The starting design is an antibody Fv against an integron gene cassette protein from Paenibacillus.

Target: MEKIKAIKTELGEIHGRDAIFLDDIQFNYQKNEVKLIGEINGLLCTESDDDEFIGYELLFKKVYYFNMIELDVSLQMFDNPYNESSSFGEIFNTKILRDIKNARDLELKQYVIYTYDDVFVIACQEFELRLKK

Starting design: VH: DVQLQESGPSLVKPSQTLSLTCSVTGDTRYLPNWSWIRKFPGNRLEYMGFVGDKGNVIYNPSLKSRISITRDTSKNQYYLDLNSVTTEDTATYYCANSDLFYWGQGTLVTVSA VL: DIVLTQSPATLSVTPGNSVSLSCRASQSISYVLHWYQQKSHESPRLLIKYENKVISGIPSRFSGSGSGTDFTLSINSVETEDFGMYFCQQSVGWLFTFGGGTKLEIK

Co-folded model of the target and the binder:
């Protein structure tokens, strides 16, 4: 499995299984967008003031690949899903990205998000993280 | 304002099963995974494993043939069973949330004939 | 397994003086190292997360530094309530490991 590089967000890097909670997934088919909505445990963020839980919206734009795997199923599929402790990271030089480049001549980024219940793998043009205060 | 309290026997005979209960009170909406840790007489700490809200577990490989961590969601209780104990299992046993931020007070279990 | 080695095993200090406690990892753990305090007859208490992020409510005299394999907990102007055990802990993988501890005691 390729190494995950943690994404530095406004809360710093986010780690652990209990860091990101998911309340809703919204699809905008016309724009090829996926939005994740929930709460982030500030204790598990490197640059948080220990806020208990911070509301978020995480929007992925121009999505070409979207995969959701229930977390416990993912543990059966992978030998050590926590080789990096990061809950939100980028993966480089994957087969998914190569296949997309070959099919569409697009340079995308591939992200992995671990939530309490699920693992998401998303190849897209960019993301936007919005915190609700 | 999450509180944890371990309970169970303080003395267990060799070859028997050590059984402990962790009782949790307070707001646990975002705390679904619970761990057991033990501290040996020489102050060495050992992470034993955890149980999640779906009954999923991860165990320390050194214990996996002997350990069982389970839960009763209706009682908000978490259980540790350690089989075939020896005097080397004498330790103070703690329950904690998976991030090791909330800890119980600990309970000393002595394994002795 | 990632082994954490703490030194010294015991550190005697007069209150008011400053100390540094060492934790060394057997392989790089980046910054994913945490520090705990355990006073006599108490459970462990998280002091510092992720190398140098001091937990809310912990006195400002505590600080952390280091990276990769070498980490330091510093206590400026030790107070009498600081005596006790100090442990480092890593959370890079699912199998958390702890250092052997440093006992901070009055000189």
């Amino acid at each position: 499995m390729e190494k995950i590089k943690a994404i530095k967000t406004e809360l710093g890097e986010i780690h652990g299984r209990d860091a990101i909670f998911l309340d809703d997934i919204q699809f905008n088919y016309q724009k090829n967008e996926v939005k994740l909505i929930g709460e982030i445990n500030g204790l598990l963020c490197t640059e948080s003031d220990d806020d208990e839980f911070i509301g978020y919206e995480l929007l992925f734009k121009k999505v070409y690949y979207f995969n959701m795997i229930e977390l416990d199923v993912s543990l059966q599929m992978f030998d050590n899903p926590y080789n990096e402790s990061s809950s939100f990271g980028e993966i480089f030089n994957t087969k998914i990205l190569r296949d997309i480049k070959n099919a569409r001549d697009l340079e995308l980024k591939q992200y992995v998000i671990y939530t309490y219940d699920d693992v998401f793998v998303i190849a897209c043009q960019e993301f936007e993280l919005r915190l609700k205060k | 304002d999450v509180q944890l309290q371990e309970s169970g026997p303080s003395l267990v005979k060799p070859s028997q099963t050590l059984s402990l209960t962790c009782s949790v009170t307070g707001d646990t909406r975002y705390l679904p995974n619970w761990s057991w840790i033990r501290k040996f007489p020489g102050n060495r700490l050992e992470y034993m494993g955890f149980v999640g809200d779906k009954g999923n577990v991860i165990y320390n490989p050194s214990l996996k043939s002997r350990i069982s961590i389970t839960r009763d969601t209706s009682k908000n209780q978490y259980y540790l069973d350690l089989n075939s104990v020896t005097t080397e299992d004498t330790a103070t046993y703690y329950c904690a949330n998976s991030d090791l931020f909330y800890w119980g007070q600990g309970t000393l279990v002595t394994v002795s004939a | 397994d990632i082994v954490l080695t703490q030194s010294p095993a015991t550190l005697s200090v007069t209150p008011g003086n400053s100390v540094s406690l060492s934790c060394r990892a057997s392989q790089s753990i980046s910054y994913v190292l945490h520090w705990y305090q355990q006073k006599s007859h108490e459970s462990p208490r998280l002091l510092i997360k992720y190398e140098n992020k001091v937990i809310s409510g912990i006195p400002s005299r505590f600080s952390g530094s280091g990276s990769g394999t070498d980490f330091t907990l510093s206590i400026n102007s030790v107070e009498t309530e600081d005596f006790g055990m100090y442990f480092c802990q890593q959370s890079v993988g699912w199998l958390f490991t702890f250092g052997g501890g440093t006992k901070l005691e009055i000189k």

Numbering runs sequentially along each chain. The heavy-chain CDRs reach the target's strand residues F21 and F53 and loop residues D18, Y116 and D117. The light chain lies along target E13, H15 and the loop from G42 to D50. All structures are models, and effects on binding are judged by a computed interface score, with nothing measured. Each design is compared with the reference, the best one so far.

## Design 1: light-chain V92F

V92, in CDR-L3, grazes the target loop from Y82 to S85. Phenylalanine here is predicted to destabilize the complex greatly. The model cannot place this design reliably, so crowding by the ring is only a guess.

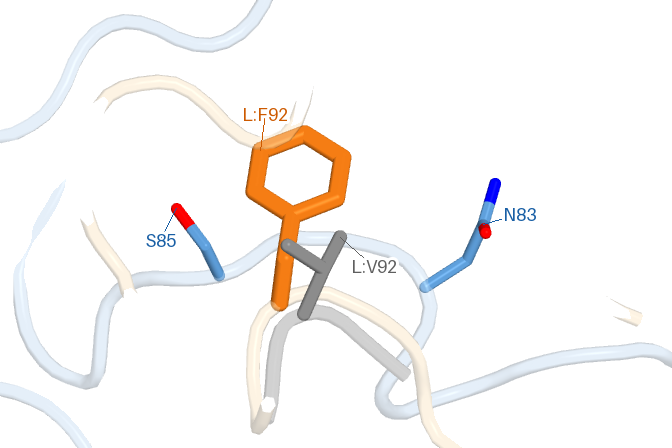
Light-chain V92F near target N83 and S85, with the old side chain gray, the new one orange and target residues blue. In every panel, a dashed line is a polar contact in that particular model; a bond that most other predictions lack is treated as absent in the text.

## Design 2: light-chain G93F

Neighboring G93 makes only faint contact with target Y82. The change is far inferior by the score. No dependable binding mode emerges; the loop may need glycine's small size or backbone freedom.

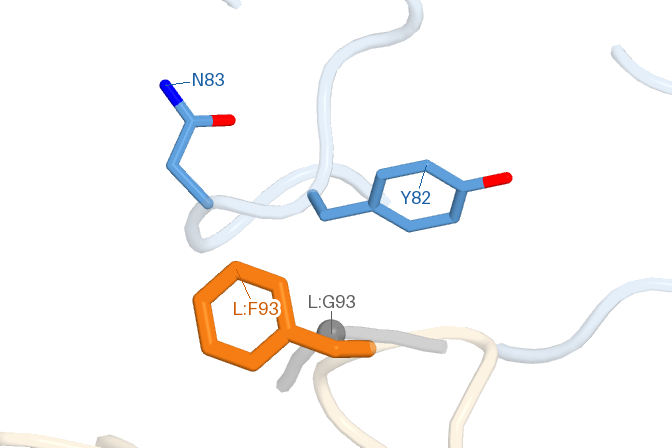
Light-chain G93F with target Y82 and N83.

## Design 3: light-chain V92S

Serine replaces the valine that skims target Y82 to S85. By the score, this design is inferior. S92 hydrogen-bonds to target S85, and other hydrogen bonds appear to target R17 and D18, so the contacts do not explain the loss. With both a larger and a smaller residue faring worse, valine may simply fit the loop.

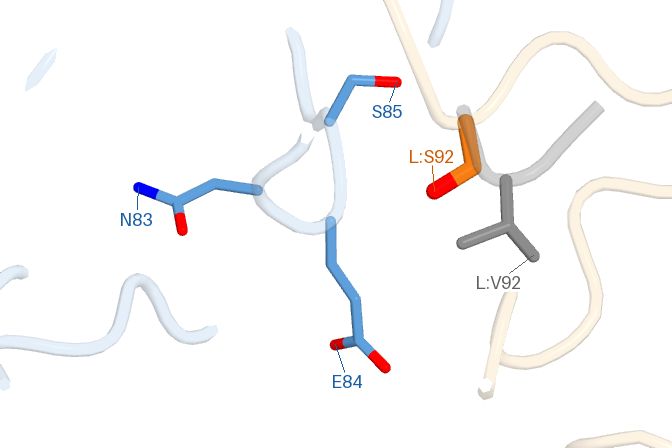
Light-chain V92S beside target N83, E84 and S85.

## Design 4: light-chain S56L

S56, in CDR-L2, rests against target D50 and shares a backbone hydrogen bond with it. Leucine is predicted to be strongly destabilizing. The model settles on no trustworthy arrangement, though a greasy side chain plausibly suits a carboxylate neighbor poorly.

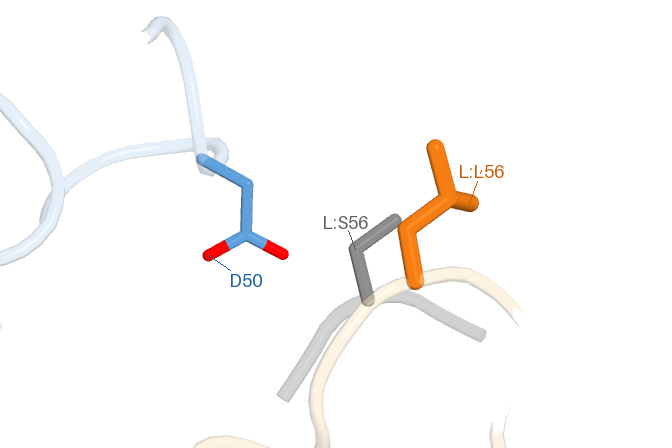
Light-chain S56L next to target D50.

## Design 5: heavy-chain Y30R

Y30, in CDR-H1, lies against target F21 and F53. Arginine is superior by the score, and this design becomes the reference. R30 keeps both aromatic contacts, leans on target E39 and forms salt bridges with D23 and E39. Its long side chain probably serves both halves of this patch, covering the rings while delivering a positive charge to the acids.

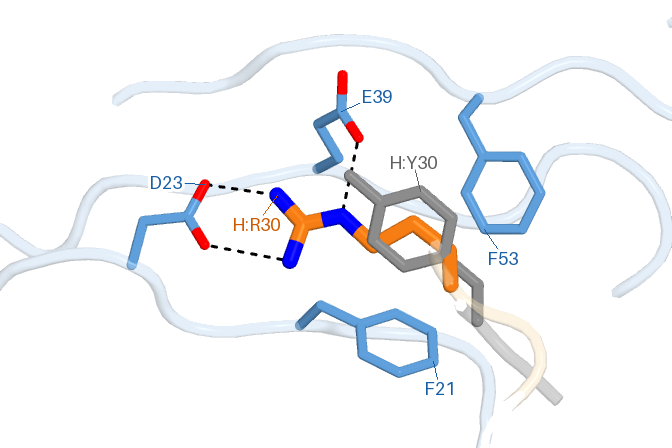
Heavy-chain Y30R among target F21, D23, E39 and F53.

## Design 6: heavy-chain G52D

G52, in CDR-H2, brushes target Y116. Aspartate is predicted to destabilize the complex. It forms a salt bridge with target R17 but sits near the like-charged D72. Heavy-chain K54 switches from target D117 to D72, and light-chain Y31 loses its packing against E13 and H15. Repulsion and rearrangement seem to outweigh the new pair.

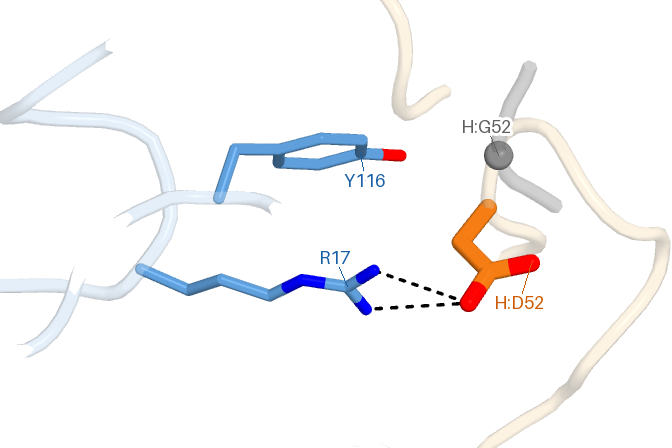
Heavy-chain G52D with target R17 and Y116.

## Design 7: heavy-chain I58N

I58, also in CDR-H2, sits against target Y82. The asparagine design comes out inferior by the score. N58 has no lasting contact with the target, suggesting that the ring prefers a nonpolar partner.

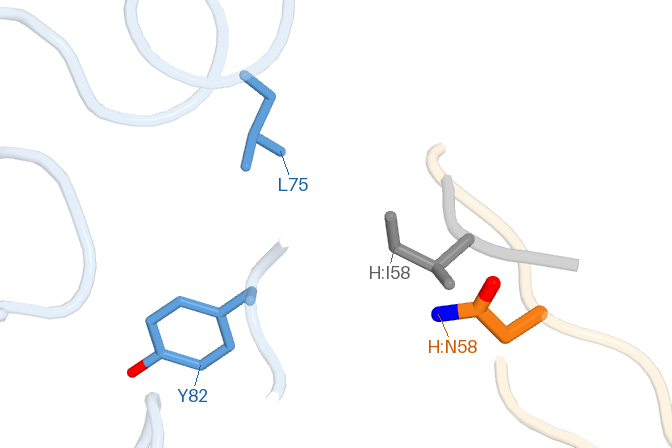
Heavy-chain I58N near target L75 and Y82.

## Design 8: light-chain Y31F

Y31, in CDR-L1, hydrogen-bonds to target E13 and H15 and packs against both, plus T46. Removing its hydroxyl is predicted to destabilize the complex. F31 still touches E13 and T46, but both hydrogen bonds and the H15 packing disappear. The hydroxyl likely anchors the ring on this polar surface.

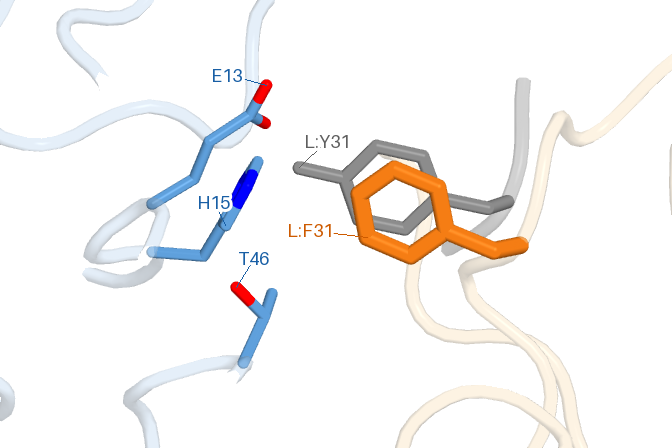
Light-chain Y31F against target E13, H15 and T46.

## Design 9: light-chain Y31S

The same tyrosine, which spans target E13, H15 and T46, now becomes serine. This is also inferior by the score. S31 holds no steady contact, and light-chain K53 loses its salt bridge with target E47. Apparently a hydroxyl helps only with the ring's reach behind it.

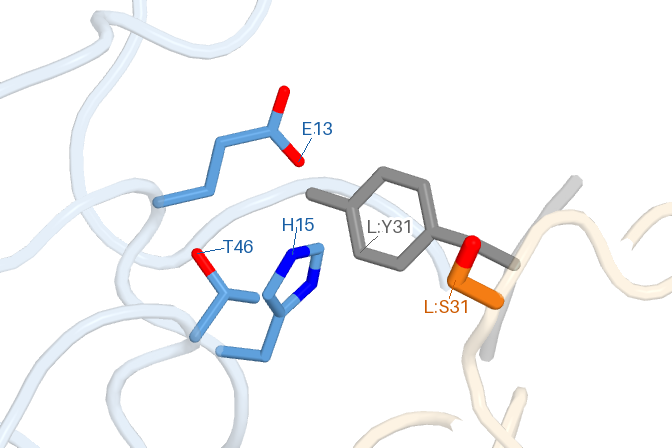
Light-chain Y31S with target E13, H15 and T46.

## Design 10: heavy-chain R30F

R30 packs against target F21, E39 and F53 and pairs with D23 and E39. The model predicts a large destabilization with phenylalanine. F30 touches E39 and F53 but gives up F21 and both salt bridges. As with the original tyrosine, a ring seems to leave the acids unsatisfied.

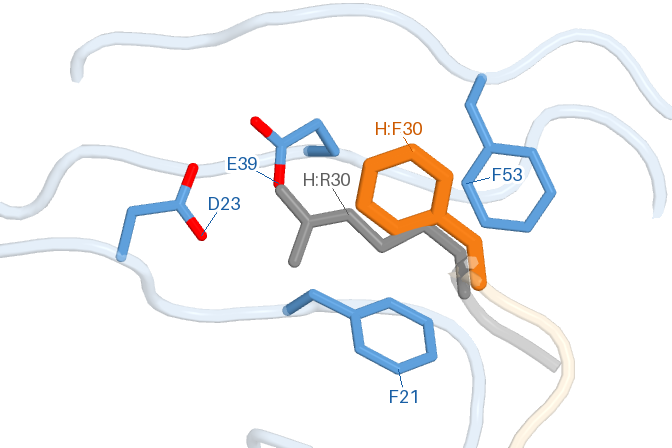
Heavy-chain R30F among target F21, D23, E39 and F53.

## Design 11: heavy-chain R30G

Glycine removes the side chain linking the target's F21 and F53 rings with its D23 and E39 acids. The result is far inferior by the score. The modelled placement is too uncertain to read, but losing both packing and charge is a likely cause.

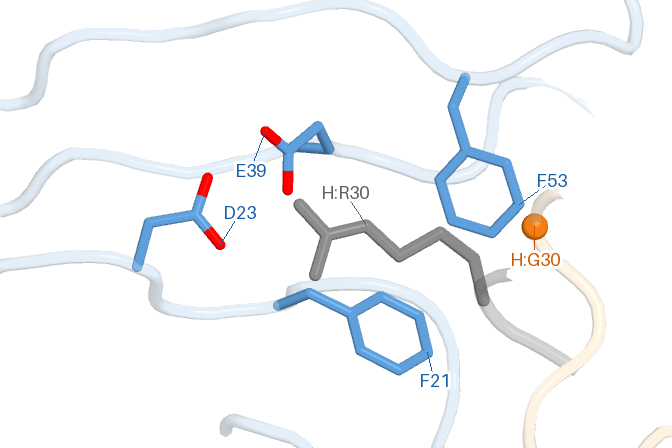
Heavy-chain R30G with target F21, D23, E39 and F53.

## Design 12: heavy-chain K54T

K54, in CDR-H2, forms a salt bridge with target D117. Threonine is predicted to destabilize the complex. It finds no persistent partner, presumably lacking both the length and the charge to engage that aspartate.

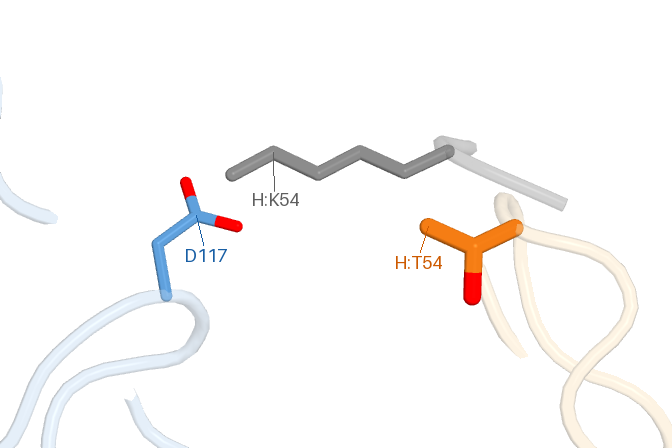
Heavy-chain K54T near target D117.

## Design 13: heavy-chain L31K

L31, in CDR-H1, only just reaches target F53. With lysine, the design is superior by the score and becomes the reference. K31 likewise only grazes F53. Light-chain W94 shifts from target Y82 to L75, and heavy-chain R30 loses its packing against E39. These contacts do not explain the gain, though extra positive charge near an acidic surface might contribute.

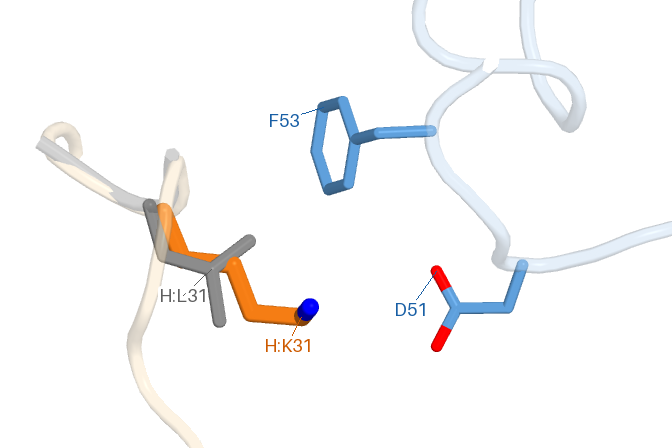
Heavy-chain L31K beside target D51 and F53.

## Design 14: light-chain V32A

V32, in CDR-L1, lightly touches target H15. Trimming it to alanine is predicted to destabilize the complex severely. A32 keeps no regular target contact, and heavy-chain F50 leaves target R17. Heavy-chain D99 loses target N41 and L43 and ends up near the like-charged E52. Valine may therefore support the surrounding loops.

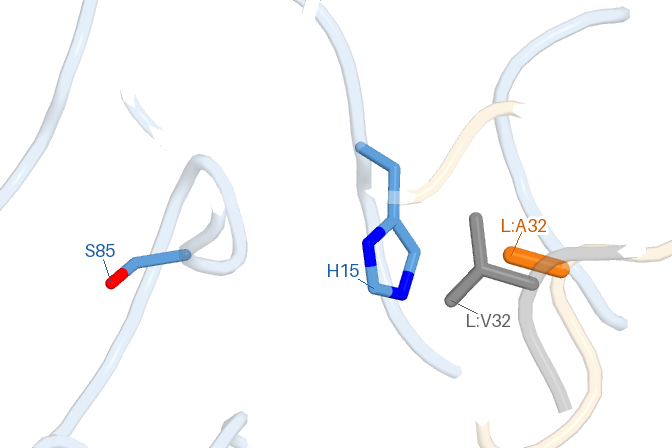
Light-chain V32A with target H15 and S85.

## Design 15: light-chain G93Q

Glutamine replaces the CDR-L3 glycine at the edge of target Y82. The design is inferior by the score. Q93 makes no sustained contact. Heavy-chain P32 gains packing against target D18, but heavy-chain D99 and light-chain K49 lose theirs with L43, as does light-chain Y31 with H15. Together with G93F, this suggests that a sizable side chain here disturbs the fit.

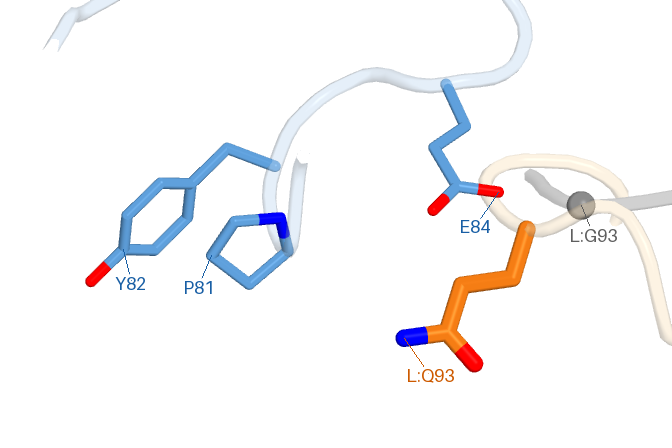
Light-chain G93Q near target P81, Y82 and E84.

## The final design and what the predictions favor

The best design carries heavy-chain Y30R and L31K. It is far superior to the start by the score, with moderate confidence in the modelled interface.

Final design: VH: DVQLQESGPSLVKPSQTLSLTCSVTGDTRRKPNWSWIRKFPGNRLEYMGFVGDKGNVIYNPSLKSRISITRDTSKNQYYLDLNSVTTEDTATYYCANSDLFYWGQGTLVTVSA VL: DIVLTQSPATLSVTPGNSVSLSCRASQSISYVLHWYQQKSHESPRLLIKYENKVISGIPSRFSGSGSGTDFTLSINSVETEDFGMYFCQQSVGWLFTFGGGTKLEIK

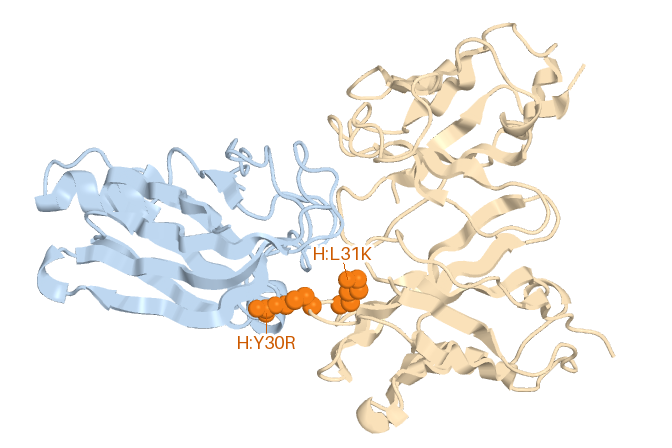
The whole final complex, with the target pale blue, the binder pale orange and the changed side chains as orange spheres.

The predictions favor a positively charged CDR-H1. Arginine at heavy-chain 30 covers target F21 and F53 while pairing with D23 and E39, and lysine is preferred to leucine at 31. In CDR-H2, they favor lysine at 54 for target D117 and nonpolar isoleucine at 58. At light-chain 31, target E13 and H15 appear to need both tyrosine's ring and its hydroxyl.

Heavy-chain P32, N33 and D53 around target Y116, and light-chain K49 and Y50 along G42 to T46, also carry the modelled interface, though none was varied.

The predictions argue against aspartate at heavy-chain 52, leucine at light-chain 56, and the replacements tried for light-chain V32, V92 and G93. A residue that hardly touches this target is not necessarily free to change, and a new hydrogen bond or salt bridge does not guarantee better predicted binding.